# Fitting a minibinder to a strand edge of the thioesterase YbgC

An exposed β-strand edge poses a particular chemical problem. Its backbone amides and carbonyls offer hydrogen bonds, but water can satisfy them too, so a partner must also fit the surrounding side chains. Here the target was the acyl-CoA thioester hydrolase YbgC from Planctomycetota, where a strand bearing both nonpolar and charged residues lay beside a helical surface. All structures and binding effects described here were computed, and none was measured at the bench.

Target sequence: MSTEHFPQNVTVDSNTTQIVPRYVETDQGGVVHHTVYPIYFEVGRTELLRDNGLAYSELEKAGVFFVVSDMTVKYRRPAFYDEKLLLITTCTKTTNARVEHHYELKRAETGVTLAEGTTTLACIDKQGKVCRMPEFMFPED

Starting minibinder, 87 residues: GNVDIDVDYEYDEDEDSLTLKLKITSKDNGLPFNIKVEIEGISSKEAAEDIYEQVVDYVEAEIYVDDNGNLILKLRILGQTITLKLN

Modelled complex:
Amino acid sequence: MSTEHFPQNVTVDSNTTQIVPRYVETDQGGVVHHTVYPIYFEVGRTELLRDNGLAYSELEKAGVFFVVSDMTVKYRRPAFYDEKLLLITTCTKTTNARVEHHYELKRAETGVTLAEGTTTLACIDKQGKVCRMPEFMFPED
Amino acid sequence: GNVDIDVDYEYDEDEDSLTLKLKITSKDNGLPFNIKVEIEGISSKEAAEDIYEQVVDYVEAEIYVDDNGNLILKLRILGQTITLKLN
């Protein structure tokens, strides 16, 4: 596996992403469906990876794949169509083969937390076997 | 389908909180996916058990590879359908 075009290590552990819910993501009353929050989480962790100069698509080309193995979602308050939300995504733990993230979704206008969650991603090879992440996926010592 | 689904729950009466725990395992390769959903405002164990029983009775899931090569979980739970990219 060639890693010459990847950064030496990750240095950014948090990202804030703006989300404005779309009509298709809401019920007839304009409330965002519970099932949409994991999609928001994916957006957040994808953007955090980009902040580190990485992309899941480029990792996959290099034979490095990640699969969500665990997820938690805590629903507190509804989100509505067309309101501005802020998603704070934090990388909270990195082990040999796993990356953990925490997510906090807030109403931008008030700062009120609407939902929280976590994911654990497992690094796998092309055969689907859990494997050690490349060294550049770890923060600098 | 092509998955095994194991559903469990915990009810915390001090917090009025139900946690649903789903373990979804591919029959093809044994790859597990675990999800916990915490629901607040559940005022009794009986209400929590009613929700748990609905989930046990009606939850459906499928794991497949889409046209772009993505590993997808399609999960129907509590009257709604989630489509998640796992990779």

In the starting model, binder strand 3 paired with the backbone of target Ser69, Met71 and Val73, while binder strand 6 lay against target Thr35, Pro38 and Glu42. In each round, a script mutated the best design so far, called the reference.

## Round 1: E40P

Binder Glu40, in strand 3, rested against target Lys74 and formed a salt bridge with it. With proline in its place, computed binding went up, and the variant became the reference. Pro40 lay against target Tyr75 instead. Ring packing, perhaps helped by proline's restricted backbone, appeared to be worth more here than the charge pair.

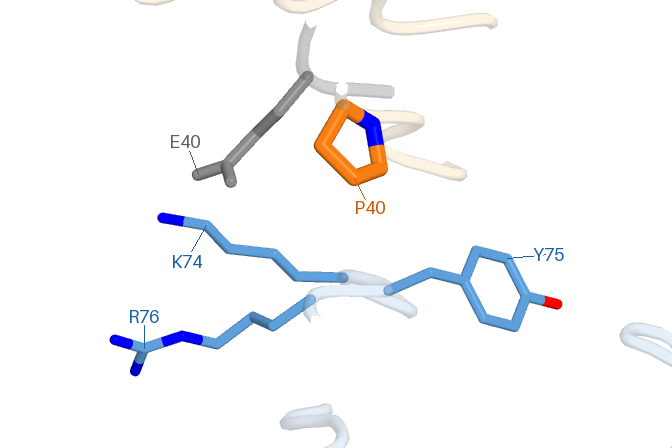
E40P, with the old side chain in gray, the new one in orange, and target Lys74, Tyr75 and Arg76 in blue. Here and below, any dashes link polar atoms that lie close in one sampled model; the text counts only contacts that most of the models share.

## Round 2: E38D and I39V

In strand 3, binder Glu38 made backbone hydrogen bonds to target Val73 and Tyr75 and leaned on Lys74, while binder Ile39 had no persistent target contact. Shortening both was strongly disfavored by the calculation. The variant could not be placed reliably on the target, leaving no contacts to interpret and no way to apportion the damage.

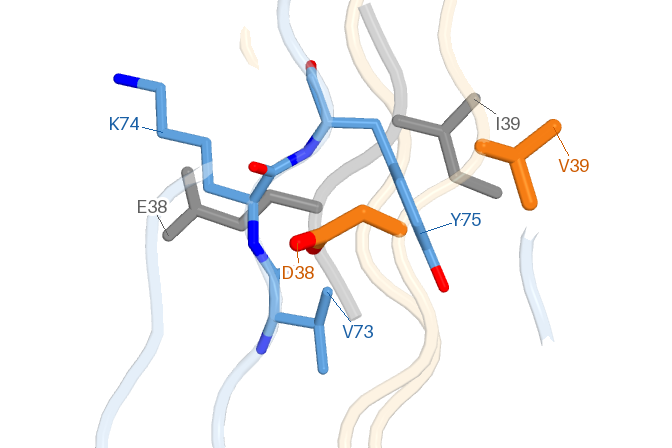
E38D and I39V, superimposed on the reference pose beside target Val73, Lys74 and Tyr75.

## Round 3: Q80E and I82M

Binder Gln80 and Ile82, in strand 6, both touched target Thr35. Predicted affinity was higher for the double mutant, and both mutations were carried forward. Glu80 only grazed target His33, His34 and Thr35, whereas Met82 spanned target Thr35 and Pro38. Flexible methionine may have fitted the helix better, and a carboxylate may have suited the histidines, but their contributions were not separated.

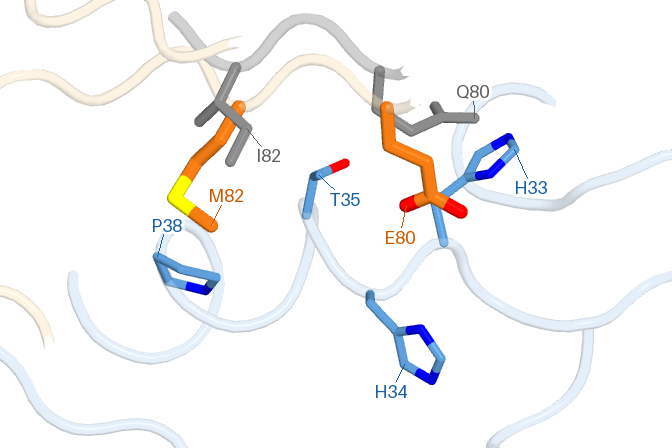
Q80E and I82M with target His33, His34, Thr35 and Pro38.

## Round 4: P40M

Methionine replaced binder Pro40, which sat against target Tyr75. The variant underperformed in silico and was dropped. Met40 contacted target Lys74 instead, and binder Leu71 picked up target Val67. Those contacts apparently did not repay the loss of proline's rigidity or its fit against the tyrosine.

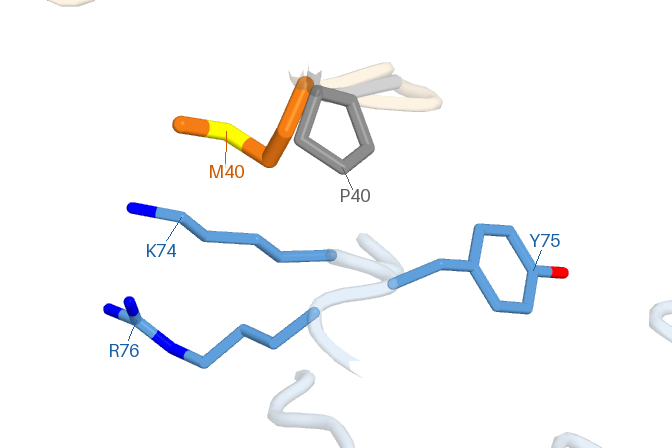
P40M beside target Lys74, Tyr75 and Arg76.

## Round 5: E38Y

In this reference, binder Glu38 paired with the backbone of target Val73 and Tyr75 and lay along Lys74, forming a salt bridge. Computed binding went down with tyrosine, so glutamate stayed. Tyr38 retained the backbone bonds and touched target Thr72 and Lys74, but its neutral ring could not supply the salt bridge, a loss that probably went uncompensated.

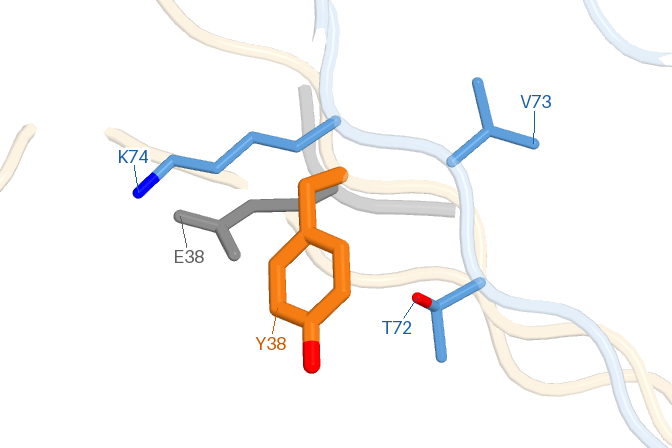
E38Y with target Thr72, Val73 and Lys74.

## Round 6: E38W

The same binder glutamate, salt-bridged to target Lys74, next became tryptophan. Predicted affinity was about the same, and the reference stood. Trp38 kept the backbone bonds and covered target Lys74 and Tyr75, while binder Lys85 gained a salt bridge to target Glu42. These gains may have offset the missing charge pair in a way that tyrosine's contacts had not.

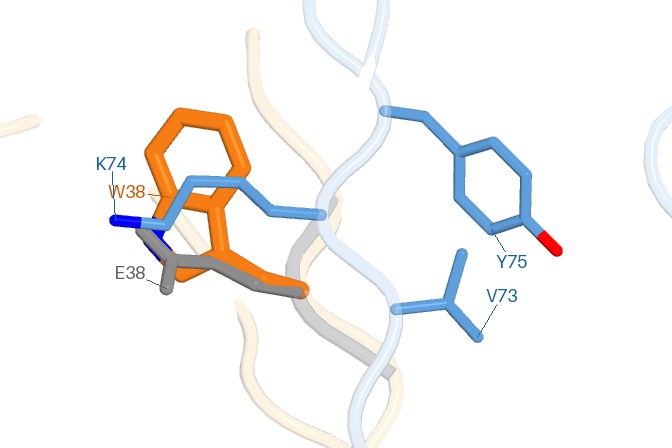
E38W with target Val73, Lys74 and Tyr75.

## Round 7: L31K and L84K

Binder Leu31, in strand 3, brushed target Gly128, and binder Leu84, in strand 6, nestled against target Pro38 and Met71. Turning both into lysine was predicted to be severely damaging, and no dependable bound arrangement emerged. The cost of putting a charge into the nonpolar surroundings of position 84 seemed the likelier cause, although neither mutation was tested alone.

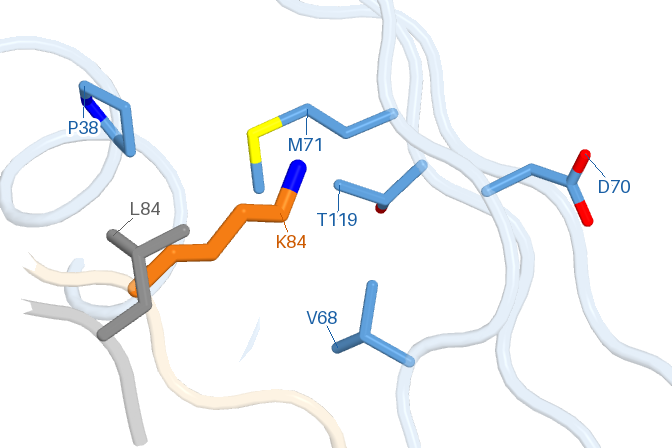
L84K, superimposed on the reference pose, with target Pro38, Val68, Asp70, Met71 and Thr119.

## Round 8: V37M

Binder Val37, in strand 3, touched target Tyr75. With methionine there, computed binding went up sharply, making this the new reference. Met37 met the same tyrosine, and binder Pro40 gained contact with target Arg76. A longer side chain with a polarizable sulfur plausibly fitted the aromatic ring better, though the contacts alone hardly explained so large an effect.

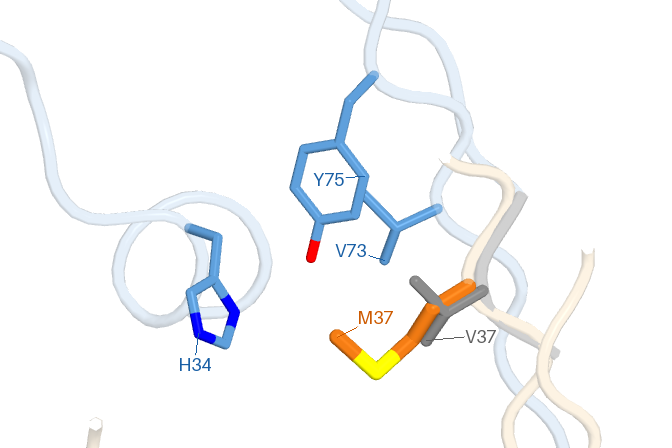
V37M among target His34, Val73 and Tyr75.

## Round 9: M82H

Binder Met82 lay across target Thr35 and Pro38. Histidine gave a much lower predicted affinity and was discarded. His82 reached only the threonine, and binder Glu80 lost a hydrogen bond that it made to target His33 in the reference. The rigid, polar ring probably fitted this helical surface poorly and disturbed its neighbor.

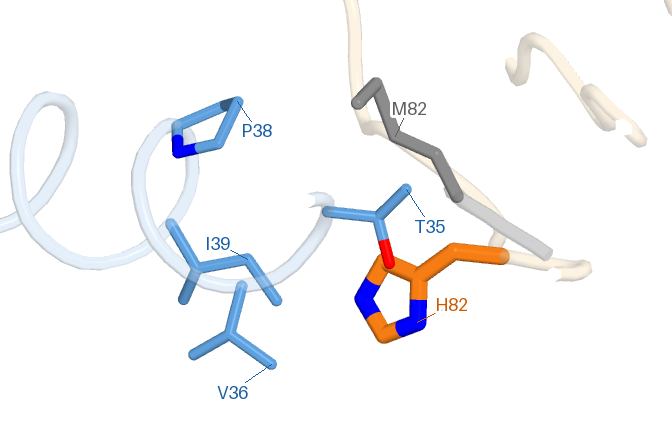
M82H against target Thr35, Val36, Pro38 and Ile39.

## Round 10: N34H and P40W

Binder Asn34, in strand 3, paired with the backbone of target Ser69 and Met71 and hydrogen-bonded to Asp70, while binder Pro40 touched target Tyr75 and Arg76. The calculation disfavored the double mutation, and neither change was kept.

Binder His34 preserved the backbone pairing but lost the bond to target Asp70. Trp40 made a backbone bond to target Tyr75 and rested on Arg76, while binder Glu38 lost its salt bridge. The missing polar contacts or the removal of proline could each have contributed.

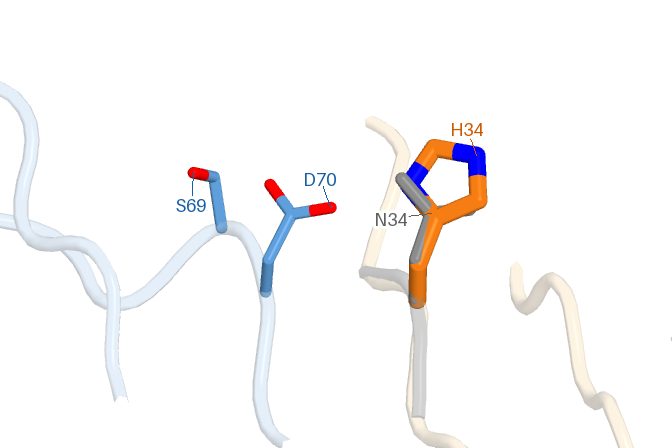
N34H beside target Ser69 and Asp70.

## Round 11: K85Y

Binder Lys85, in strand 6, made only glancing contact with target Glu42 and Glu60. The tyrosine variant underperformed in silico, so lysine remained. Tyr85 merely skimmed target Glu42, Arg45 and Val68. A positive charge near these glutamates may have been useful even without close contact, and the ring found little packing in exchange.

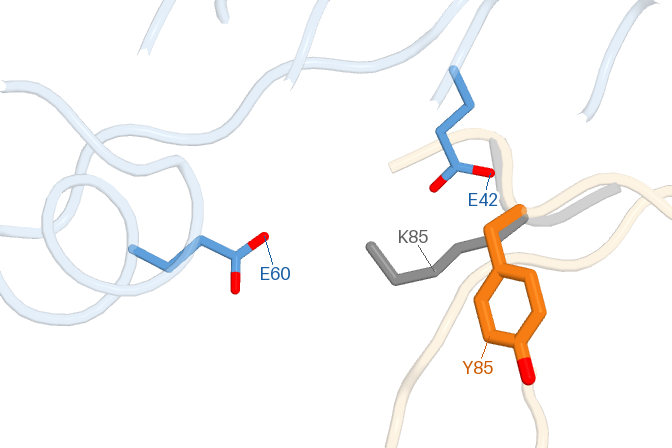
K85Y with target Glu42 and Glu60.

## Round 12: I35F

Binder Ile35, in strand 3, sat against target Met71. Phenylalanine was predicted to be tolerated, with no clear advantage, and was not adopted. Phe35 reached both Met71 and Val73 of the target, and binder Met37 gained contact with target His34. There seemed to be room for a larger nonpolar group, but little reward for filling it.

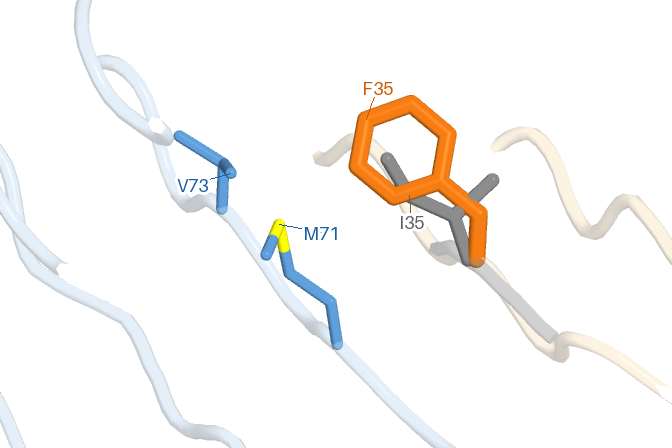
I35F against target Met71 and Val73.

## Round 13: M37V and I77L

Binder Met37 rested on target Tyr75, and binder Ile77, in strand 5, hydrogen-bonded through its backbone to target His34. Computed binding fell with the two mutations, leaving the reference in place.

Val37 and Leu77 kept those respective contacts, but binder Pro40 lost target Arg76, and binder Glu80 lost both its hydrogen bond and its packing with target His33. Given round 8, removing methionine was the probable cause, though a cost from I77L could not be excluded.

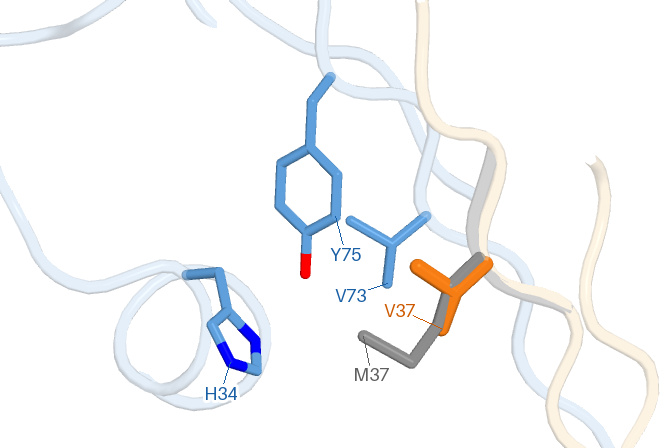
M37V among target His34, Val73 and Tyr75.

## Round 14: P40E

Binder Pro40, in contact with target Tyr75 and Arg76, reverted to the starting glutamate. Predicted affinity was lower, and proline was retained. Glu40 restored the salt bridge to target Lys74 and touched Arg76 but no longer Tyr75, while binder Leu71 gained target Val67. As in rounds 1 and 4, proline's shape appeared to matter more than reaching the lysine.

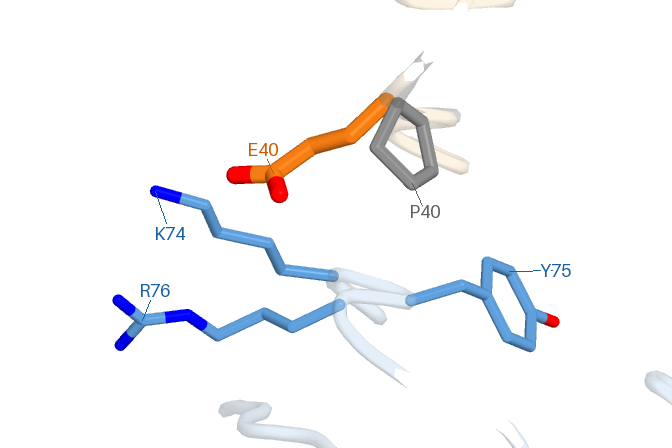
P40E beside target Lys74, Tyr75 and Arg76.

## Round 15: E80Q and M82I

Binder Glu80 hydrogen-bonded to target His33 and lay against His33, His34 and Thr35, while binder Met82 covered target Thr35 and Pro38. Restoring both starting residues was heavily disfavored by the calculation, so the reference held.

Gln80 kept only its interactions with target His33, whereas Ile82 touched target Thr35, Pro38 and Ile39. Losing the negative charge or exchanging methionine for a branched side chain might have been responsible. The result agreed in direction with round 3, but again left the pair unresolved.

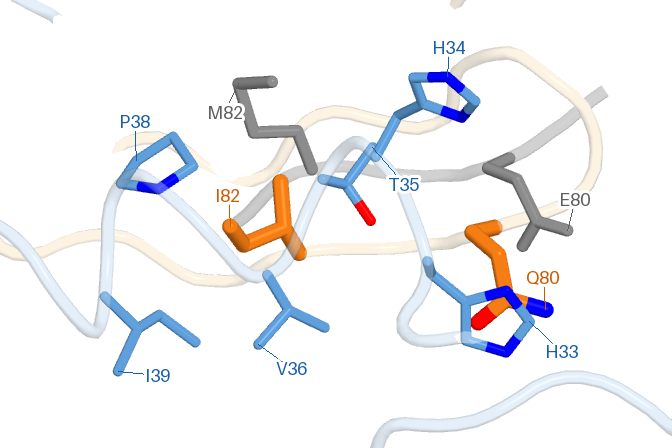
E80Q and M82I with target His33, His34, Thr35, Val36, Pro38 and Ile39.

## Round 16: K36S and E80D

Binder Lys36, in strand 3, paired with the backbone of target Met71 and Val73 and touched Thr72. Binder Glu80 engaged target His33, His34 and Thr35. Shortening both left computed binding essentially level, and the reference was unchanged. Ser36 and Asp80 reproduced the old contacts, suggesting that position 36 worked mainly through its backbone and that either acid could serve at 80.

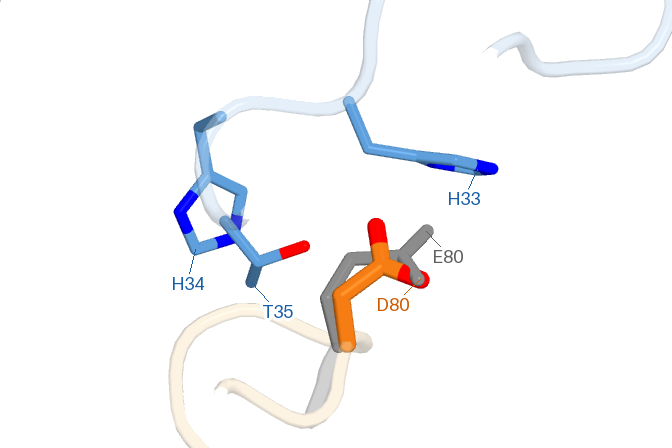
E80D with target His33, His34 and Thr35.

## Round 17: I35T and E38I

Binder Ile35 contacted target Met71, and binder Glu38 combined strand pairing with its salt bridge to target Lys74. Together the mutations were predicted to be damaging, and they were set aside.

Binder Thr35 still touched target Met71 and added a hydrogen bond to its backbone. Ile38 kept the pairing and lysine contact without the salt bridge. Either that loss or the cost of desolvating a hydroxyl could have outweighed the new bond.

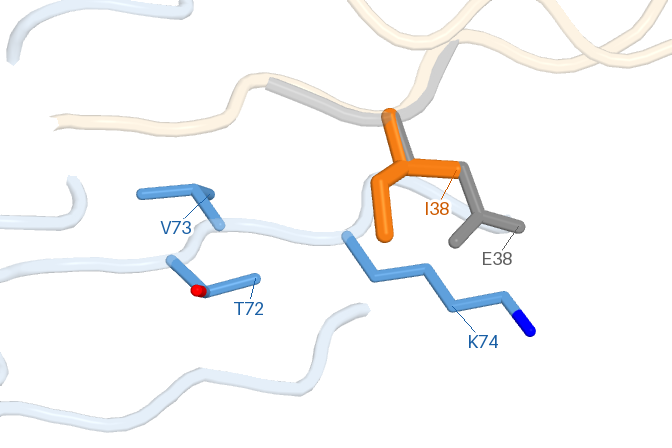
E38I with target Thr72, Val73 and Lys74.

## Round 18: D28E

Binder Asp28 sat in a loop with no lasting target contact. Predicted affinity hardly moved with glutamate, and the mutation was not kept. Glu28 likewise found no stable partner, consistent with a conservative change away from the interface.

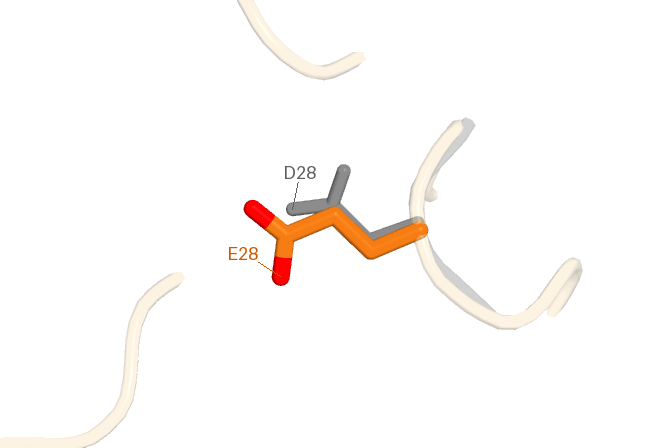
D28E, with no target residue near enough to be drawn.

## What the predictions favored

The best design was the reference established in round 8, carrying V37M, E40P, Q80E and I82M. It far outperformed the starting design in silico, and its interface was modelled with confidence.

Final sequence: GNVDIDVDYEYDEDEDSLTLKLKITSKDNGLPFNIKMEIPGISSKEAAEDIYEQVVDYVEAEIYVDDNGNLILKLRILGETMTLKLN

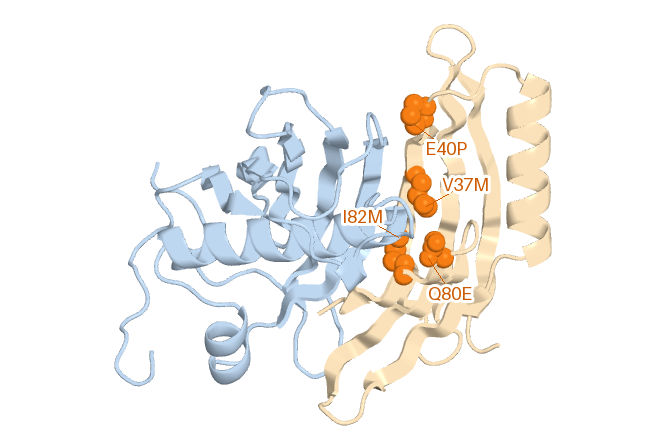
The final complex, with the target in pale blue, the binder in pale orange and side chains that differ from the start as orange spheres.

The favored interface rested on backbone pairing from binder positions 34, 36 and 38 to target Ser69, Met71, Val73 and Tyr75. The backbones of binder Ile77 and Leu86 added bonds to target His34 and Val68, respectively. Nonpolar binder residues at 33, 35 and 84 surrounded target Met71.

The clearest individual gains came from methionine at binder position 37 and proline at 40, both against target Tyr75. On the helical side, the calculation preferred an acid at 80, near target His33, together with methionine at 82, across target Thr35 and Pro38. It also favored keeping binder Lys85 near the target glutamates and binder Glu38 opposite target Lys74, although tryptophan at 38 did about as well.

The predictions argued against replacing binder Pro40, putting histidine at 82, or putting tyrosine at 38 or 85. They also disfavored lysines at 31 and 84 together, and shortening 38 and 39 together. Overall, they favored an intact strand pairing flanked by well-fitted nonpolar side chains, and an extra contact or hydrogen bond alone was no assurance of higher computed affinity.